# Shaping a helical minibinder against a STAS domain protein

The starting design is a 72-residue minibinder that lays two helices across the strands and adjoining loops of its target, a STAS domain-containing protein from Pseudomonadota. All structures and changes in binding here come from computation, not measurement.

Target sequence: MSFHTQVWVYPFDGEPLNVAGSRDRIVSFIDEHALSHDVLKHLTEACQSALPTSTLFYLDSWSIIALFTKLAQCLPNASFAVKGAGEEPRDIWSREYENGAVTFEAGPFQD

Starting binder: SRELRFAIEDSPFVGFARFAERLLASILRELEDPGLSEEDRRRDEENAPYLRRFLRELYAYIARRRRAFAAQ

Modelled complex:
């Protein structure tokens, strides 16, 4: 069973998020959570531009959020937002990261 | 340049709020259709409060950011 989540990434610093410099830690995270290795490709595509990017992930929203939270920890000087919309309207969410930590979160809601 | 950086940072939140508003409006239009199936009506009734909560939280955040920027 695949989940499809549209993900928008907004780097605030005018440069791409450095996934390549964090590759070993990201691959370790992917392996530890038994995620498909296609996830690294999706993450790279979502983060390779200095401009806002939209990418379809074949992954559930909570796993994507965990992945971007890990990326933020790997990039403590990056400031960026990530937004997502899954297959159901209630599966909508937003996160903002600064200084390696989440500074805003809304959704997805479980109740 | 500070104004430009703020506009870049604020715009993604406003744009996503508009996306969520369009989604909510679509759900509410469906609920006005007497031909809507019972299953689809139940799904729409369950989803609308989540989108309202999401929008409330997102607009509160946008307002906080704008006040912080204006105070600089």
């Amino acid at each position: 069973m695949s989940f499809h989540t549209q993900v928008w990434v907004y780097p605030f610093d005018g440069e791409p998020l450095n996934v390549a410099g964090s590759r070993d830690r990201i691959v370790s995270f992917i392996d530890e959570h038994a995620l498909s290795h296609d996830v690294l490709k999706h993450l790279t595509e979502a983060c390779q531009s200095a401009l806002p990017t939209s990418t379809l992930f074949y992954l559930d929203s909570w796993s994507i959020i965990a992945l971007f939270t890990k990326l933020a920890q790997c990039l403590p000087n990056a400031s960026f937002a990530v937004k997502g919309a899954g297959e159901e309207p209630r599966d909508i969410w937003s996160r903002e990261y600064e200084n390696g930590a989440v500074t805003f979160e809304a959704g997805p809601f479980q109740d | 340049s500070r104004e430009l950086r703020f506009a870049i940072e604020d715009s993604p939140f406003v744009g996503f709020a508009r996306f969520a508003e369009r989604l909510l409006a679509s759900i509410l239009r469906e609920l006005e259709d007497p031909g809507l199936s019972e299953e689809d009506r139940r799904r729409d009734e369950e989803n609308a409060p989540y989108l309202r909560r999401f929008l409330r939280e997102l607009y509160a955040y946008i307002a906080r950011r704008r006040r912080a920027f204006a105070a600089q």

On the binder's first helix, F13, F16 and F19 cover a patch that includes target W8, K83, A85 and I92, while L23 and I27 reach target P89 in a loop. The second helix runs back from that loop, setting N47 against target P89, Y50 and F54 against target F109, and Y61 against target E96 and F104.

Each design modifies the incumbent, the best design so far, and is compared with it. Residues belong to the binder unless labelled as the target's.

## 1. F13L+L51R

F13 touches target F12, K83 and E96, and L51, on the second helix, touches target P89 and I92. Applied to the incumbent, F13L+L51R is predicted to disfavor binding and is dropped. No reliable bound arrangement emerges. Arginine may be costly on a nonpolar patch, but the two effects cannot be separated.

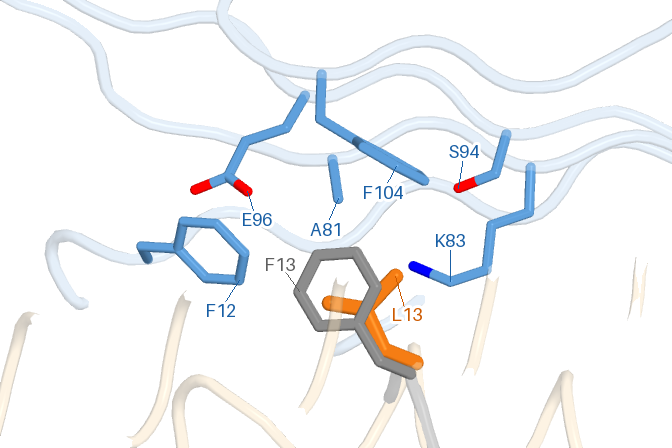
F13L is overlaid on the earlier pose near target F12, K83 and E96, with the old side chain gray, the new one orange and target residues blue. Only one of the repeated predictions is pictured each time, with dashes for its possible hydrogen bonds; the text follows the consensus of the predictions, so the two can differ.

## 2. R5N+L23V

On the first helix, R5 grazes target F12 and D13, and L23 rests on target P89. Seemingly, this variant's predicted affinity is about the same as the incumbent's, so the start remains. N5 has no lasting contact, while V23 still reaches target P89, suggesting that a shorter nonpolar side chain suffices.

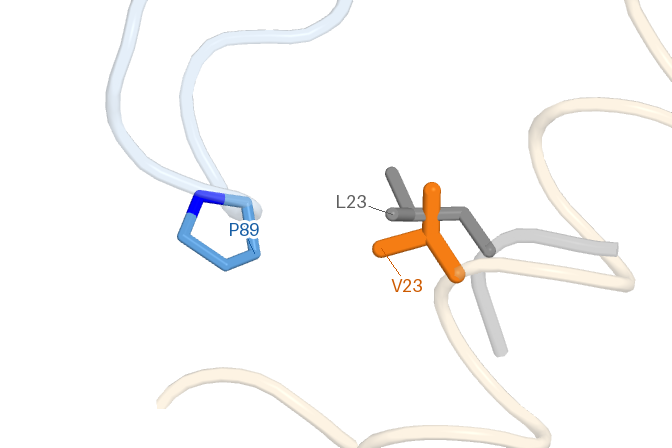
L23V is shown beside target P89.

## 3. N47Q+R64K

On the second helix, N47 lies against target P89, and R64 only brushes target F104. I read N47Q+R64K as a predicted loss for binding, and it is set aside. The binder's placement becomes uncertain. Both replacements preserve chemical character, though glutamine's extra length may fit poorly beside the loop.

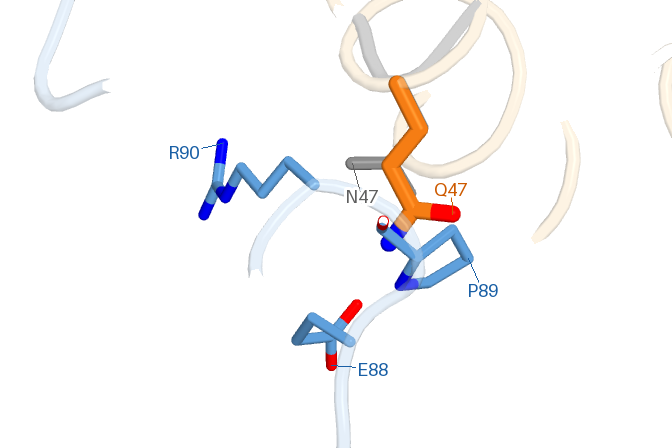
N47Q is overlaid on the earlier pose near target E88, P89 and R90.

## 4. N47H

Here N47 alone changes, bringing a ring beside target P89. On the incumbent, N47H is computed to disfavor binding and is not kept. The model gives no trustworthy contacts, but histidine could be too bulky for asparagine's space.

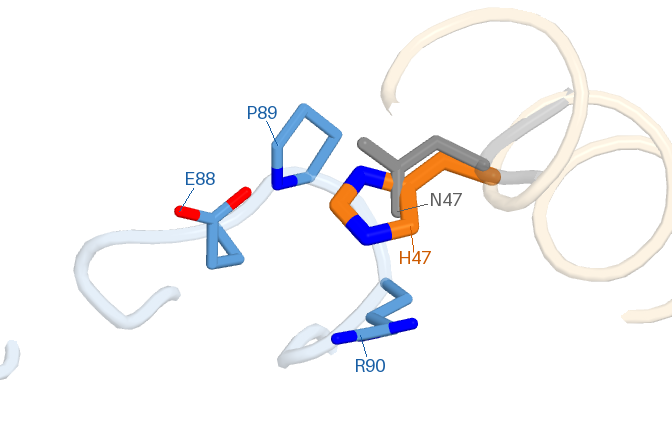
N47H is laid onto the earlier pose beside target E88, P89 and R90.

## 5. N47M

Methionine replaces the same amide at target P89 with a flexible, nonpolar chain. Predicted affinity appears lower than the incumbent's, and N47 stays. Again the binder has no dependable placement. Glutamine, histidine and methionine differ chemically but are all larger than asparagine, which hints at a size limit.

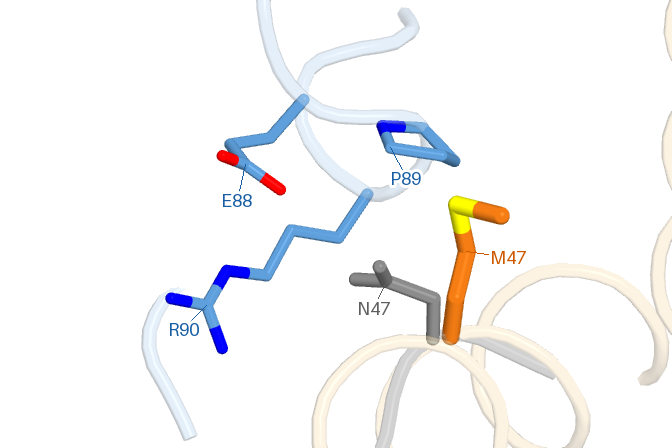
N47M is superimposed on the earlier pose by target E88, P89 and R90.

## 6. F54S

F54, midway along the second helix, contacts target I92, W93, S94, A106 and F109. The way I see it, F54S is a loss for modelled binding, so phenylalanine stays. No convincing complex results, probably because small, polar serine cannot cover the broad surface beneath the ring.

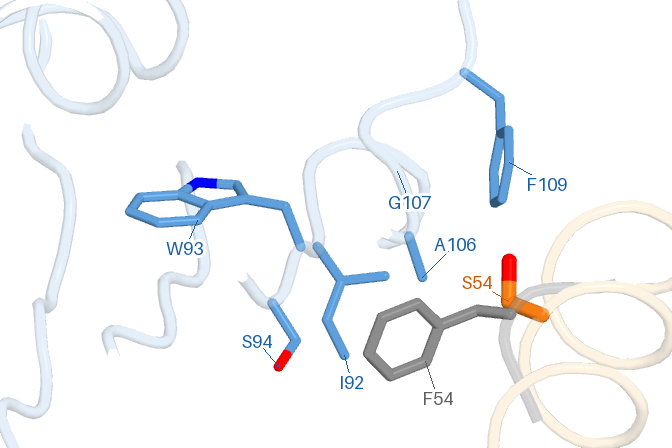
F54S is overlaid on the earlier pose among target I92, W93, S94, A106 and F109.

## 7. Y50R+R65P

Y50 leans on target R90 and F109, while R65, farther along the second helix, skims target E96. Applied together, the replacements disfavor predicted binding and are discarded. The bound geometry is unresolved. Proline may disrupt the helix, and R50 may repel target R90, but neither is tested alone.

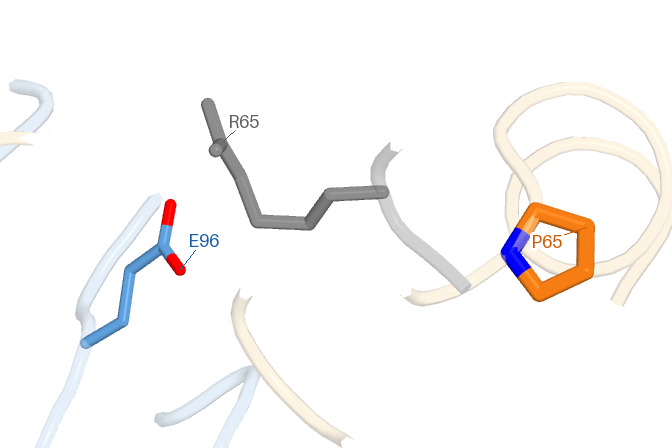
R65P is laid onto the earlier pose near target E96.

## 8. L23V+Y61H

L23 touches target P89, while Y61 hydrogen-bonds to target E96 and lies against both it and target F104. This variant's predicted affinity is far higher, and it becomes the incumbent with both replacements.

V23 and H61 keep the same partners, including the hydrogen bond, so the contacts do not explain the gain. Since L23V made little difference alongside R5N, histidine is the likelier contributor, perhaps because its compact polar ring fits better. No design isolates it, however.

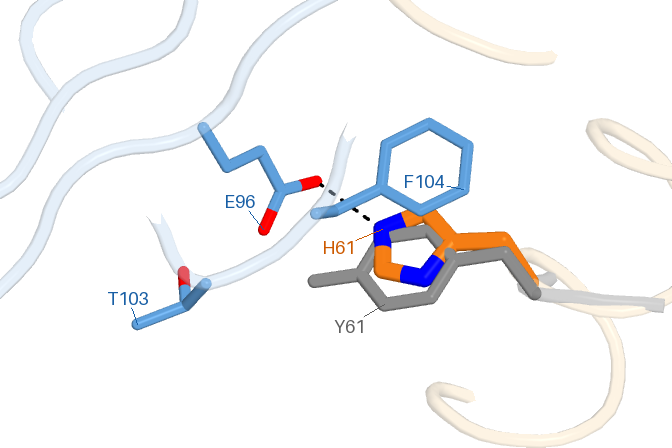
Y61H is shown with target E96, T103 and F104.

## 9. R43Y+N47Y

R43, on the second helix, just reaches target E88. In the new incumbent, N47 touches target P89 and R90 and hydrogen-bonds to the latter's backbone. To my eye, R43Y+N47Y is a large predicted loss, and neither is kept.

Y43 meets target P89, and Y47 touches and hydrogen-bonds to target R90, though no longer through its backbone. New contacts need not mean a better fit. The result is consistent with a size limit at position 47, although Y43 may contribute.

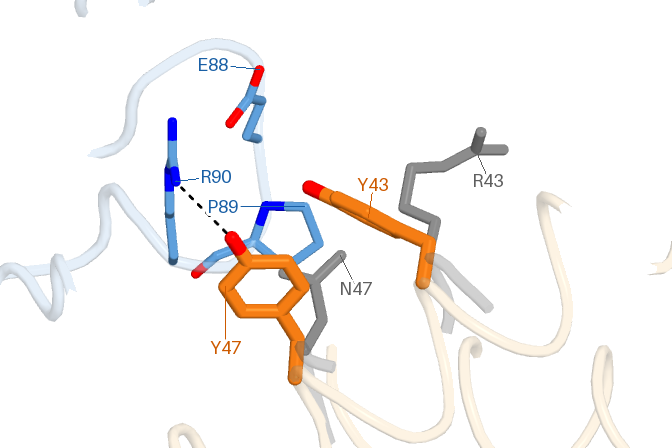
N47Y and R43Y are shown beside target E88, P89 and R90.

## 10. E57V

E57, on the second helix, rests against target F109. Applied to the incumbent, E57V is computed to be roughly binding-neutral and is not adopted. Valine contacts target F104 and A106 instead. Y50 leaves target D111, meets target P89 and hydrogen-bonds to the backbone of target R90 and I92. These exchanges may simply balance.

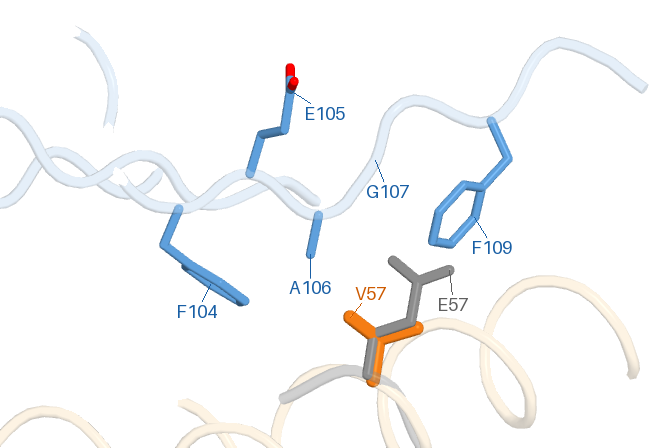
E57V is shown near target F104, A106 and F109.

## 11. L51M

L51 sits on the nonpolar patch formed by target P89 and I92. The L51M variant's modelled affinity appears higher, making it the incumbent. Methionine keeps those partners, and V23 now also reaches target I92. Y50 trades target D111 for contact with target P89 and a hydrogen bond to the backbone of target R90. The flexible side chain may help its neighbors settle.

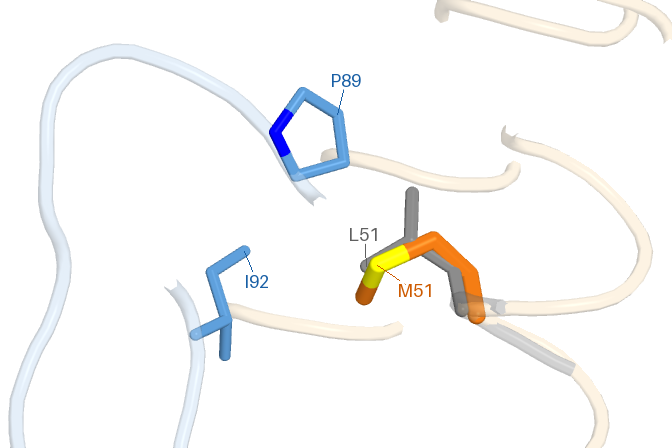
L51M is shown against target P89 and I92.

## 12. F19P+Y50I

F19 covers target A85 and I92. Y50 touches target P89, R90, P108 and F109 and hydrogen-bonds to the backbone of target R90 and I92. I see this pair as a large loss for predicted binding, and the incumbent stands. The binder cannot be placed with confidence. Proline removes a ring and probably distorts the first helix, while isoleucine lacks tyrosine's hydroxyl; either could matter.

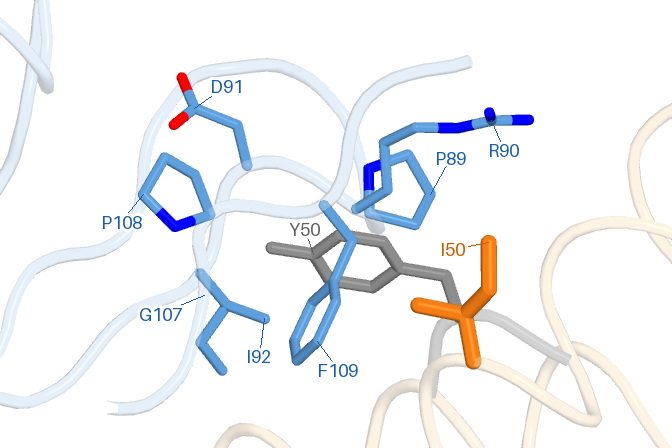
Y50I is shown among target P89, R90, I92, P108 and F109.

## 13. F13N

F13 holds its nonpolar ring against target F12 and the charged target pair K83 and E96. Applied to the incumbent, F13N strongly favors predicted binding and is carried forward.

N13 hydrogen-bonds to target K83 and E96. Its amide can accept from lysine and donate to glutamate, which probably suits these charges better than a covering ring. Nearby, I8 meets target F12, and R5 gains a hydrogen bond to that residue's backbone and a salt bridge to target D13. In exchange, the P12 backbone loses its hydrogen bond to target K83, and R65 its salt bridge to target E96.

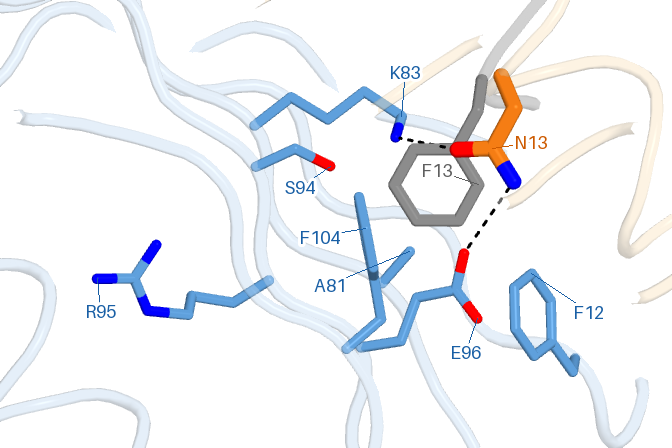
F13N is shown with target F12, K83 and E96.

## 14. Y50K

Y50 spans target P89, R90, P108 and F109 and hydrogen-bonds to the target backbone. Seemingly, Y50K leaves predicted affinity about the same, and tyrosine stays. K50 touches target R90 and F109, bringing like charges together, and V23 loses target I92. However, N47 gains packing and hydrogen bonds with target R90, which may compensate.

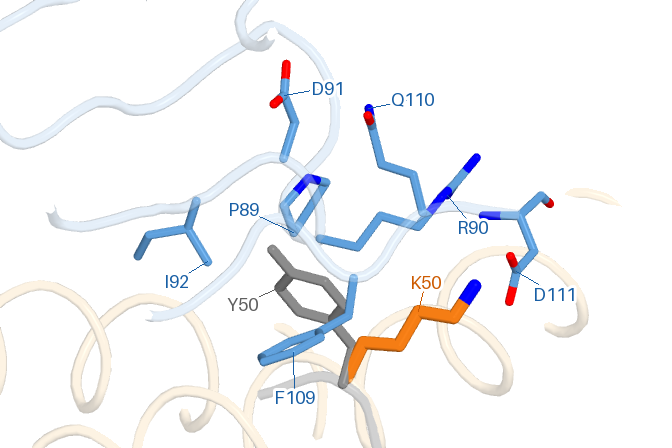
Y50K is shown near target R90, I92 and F109.

## 15. P12A+E57Q

P12, on the first helix, touches target Y10, and E57 touches target F109. The way I see it, P12A+E57Q is a non-event for computed binding, so neither is adopted. Both new residues keep those partners, suggesting that neither the ring nor the charge is essential. Elsewhere, E9 meets the like-charged target E96, and R5 loses its hydrogen bond to target F12.

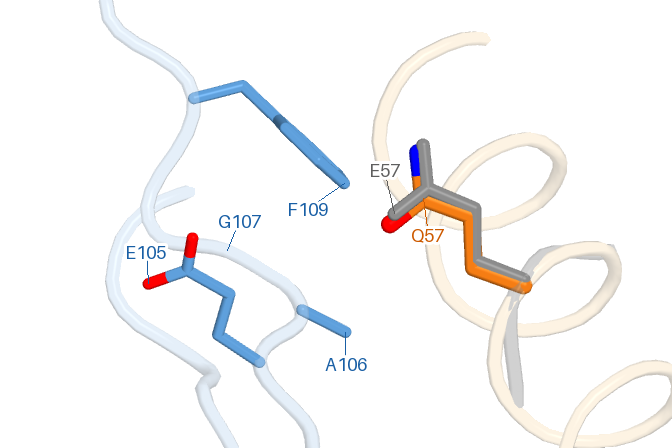
E57Q is shown beside target A106 and F109.

## 16. L58S

L58, on the second helix, lies against target F104. On the incumbent, L58S is predicted to be about neutral and is not retained. Serine scarcely reaches the ring, so this contact probably contributes little.

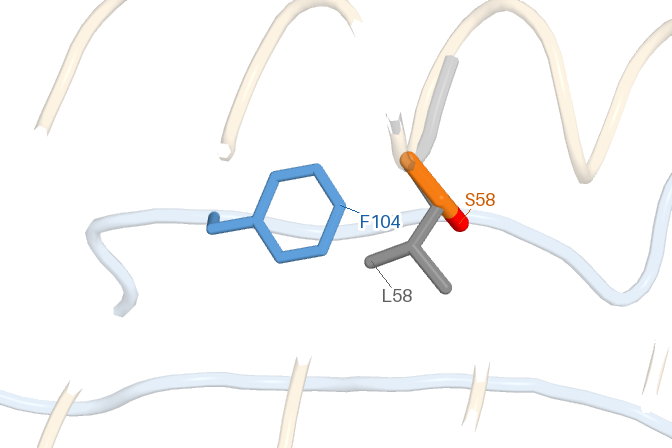
L58S is shown next to target F104.

## 17. M51L

M51, on target P89 and I92, returns to leucine. Modelled affinity appears about equal to the incumbent's, so methionine stays. Leucine keeps both partners, while V23 loses them. F19 gains target W8, and N47 touches target R90 and hydrogen-bonds to its backbone. Methionine's earlier advantage may depend on context, since N13 is now present.

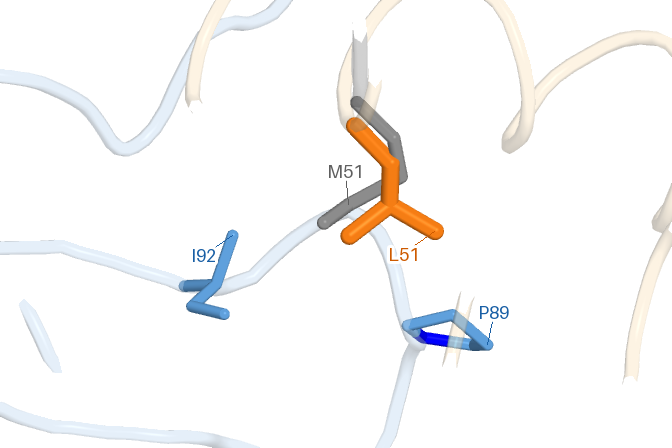
M51L is shown with target P89 and I92.

## 18. R43P

R43 makes only glancing contact with target E88. I read R43P as a non-event for predicted binding, and the incumbent remains. P43 has no persistent target contact. Proline may be tolerated because this position lies toward the start of its helix, at the interface's edge.

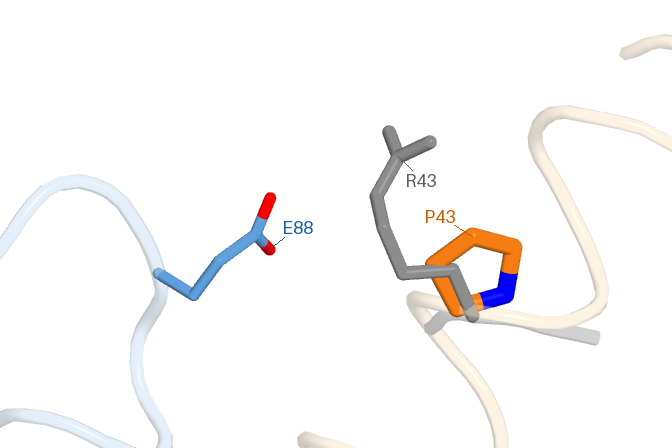
R43P is shown near target E88.

## What this target wants from a binder

The best overall is design 13, carrying F13N+L23V+L51M+Y61H. Its interface is modelled with confidence, and its predicted binding is far better than the start's.

Final binder: SRELRFAIEDSPNVGFARFAERVLASILRELEDPGLSEEDRRRDEENAPYMRRFLRELYAHIARRRRAFAAQ

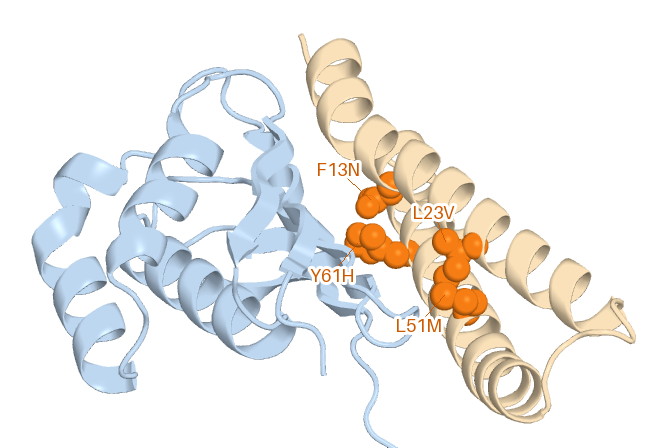
The final complex shows the target in pale blue and the binder in pale orange, with side chains that differ from the start as orange spheres.

The predictions favor a nonpolar center over target P89, I92 and F109. F54 supplies a broad aromatic ring, supported by methionine or leucine at 51 and valine at 23. F16 and F19 extend this surface, though neither is tested alone. At target K83 and E96, the predictions favor compact hydrogen-bonding partners: asparagine at 13 and, less certainly, histidine at 61. Beside the target loop, asparagine remains the preferred residue at 47.

Position 50 tolerates lysine, and 43, 57 and 58 also leave room for change. The predictions argue against enlarging N47 or reducing F54 to serine. On the weaker evidence of paired replacements, they also discourage a charge at 51 and proline within the helices at 19 or 65.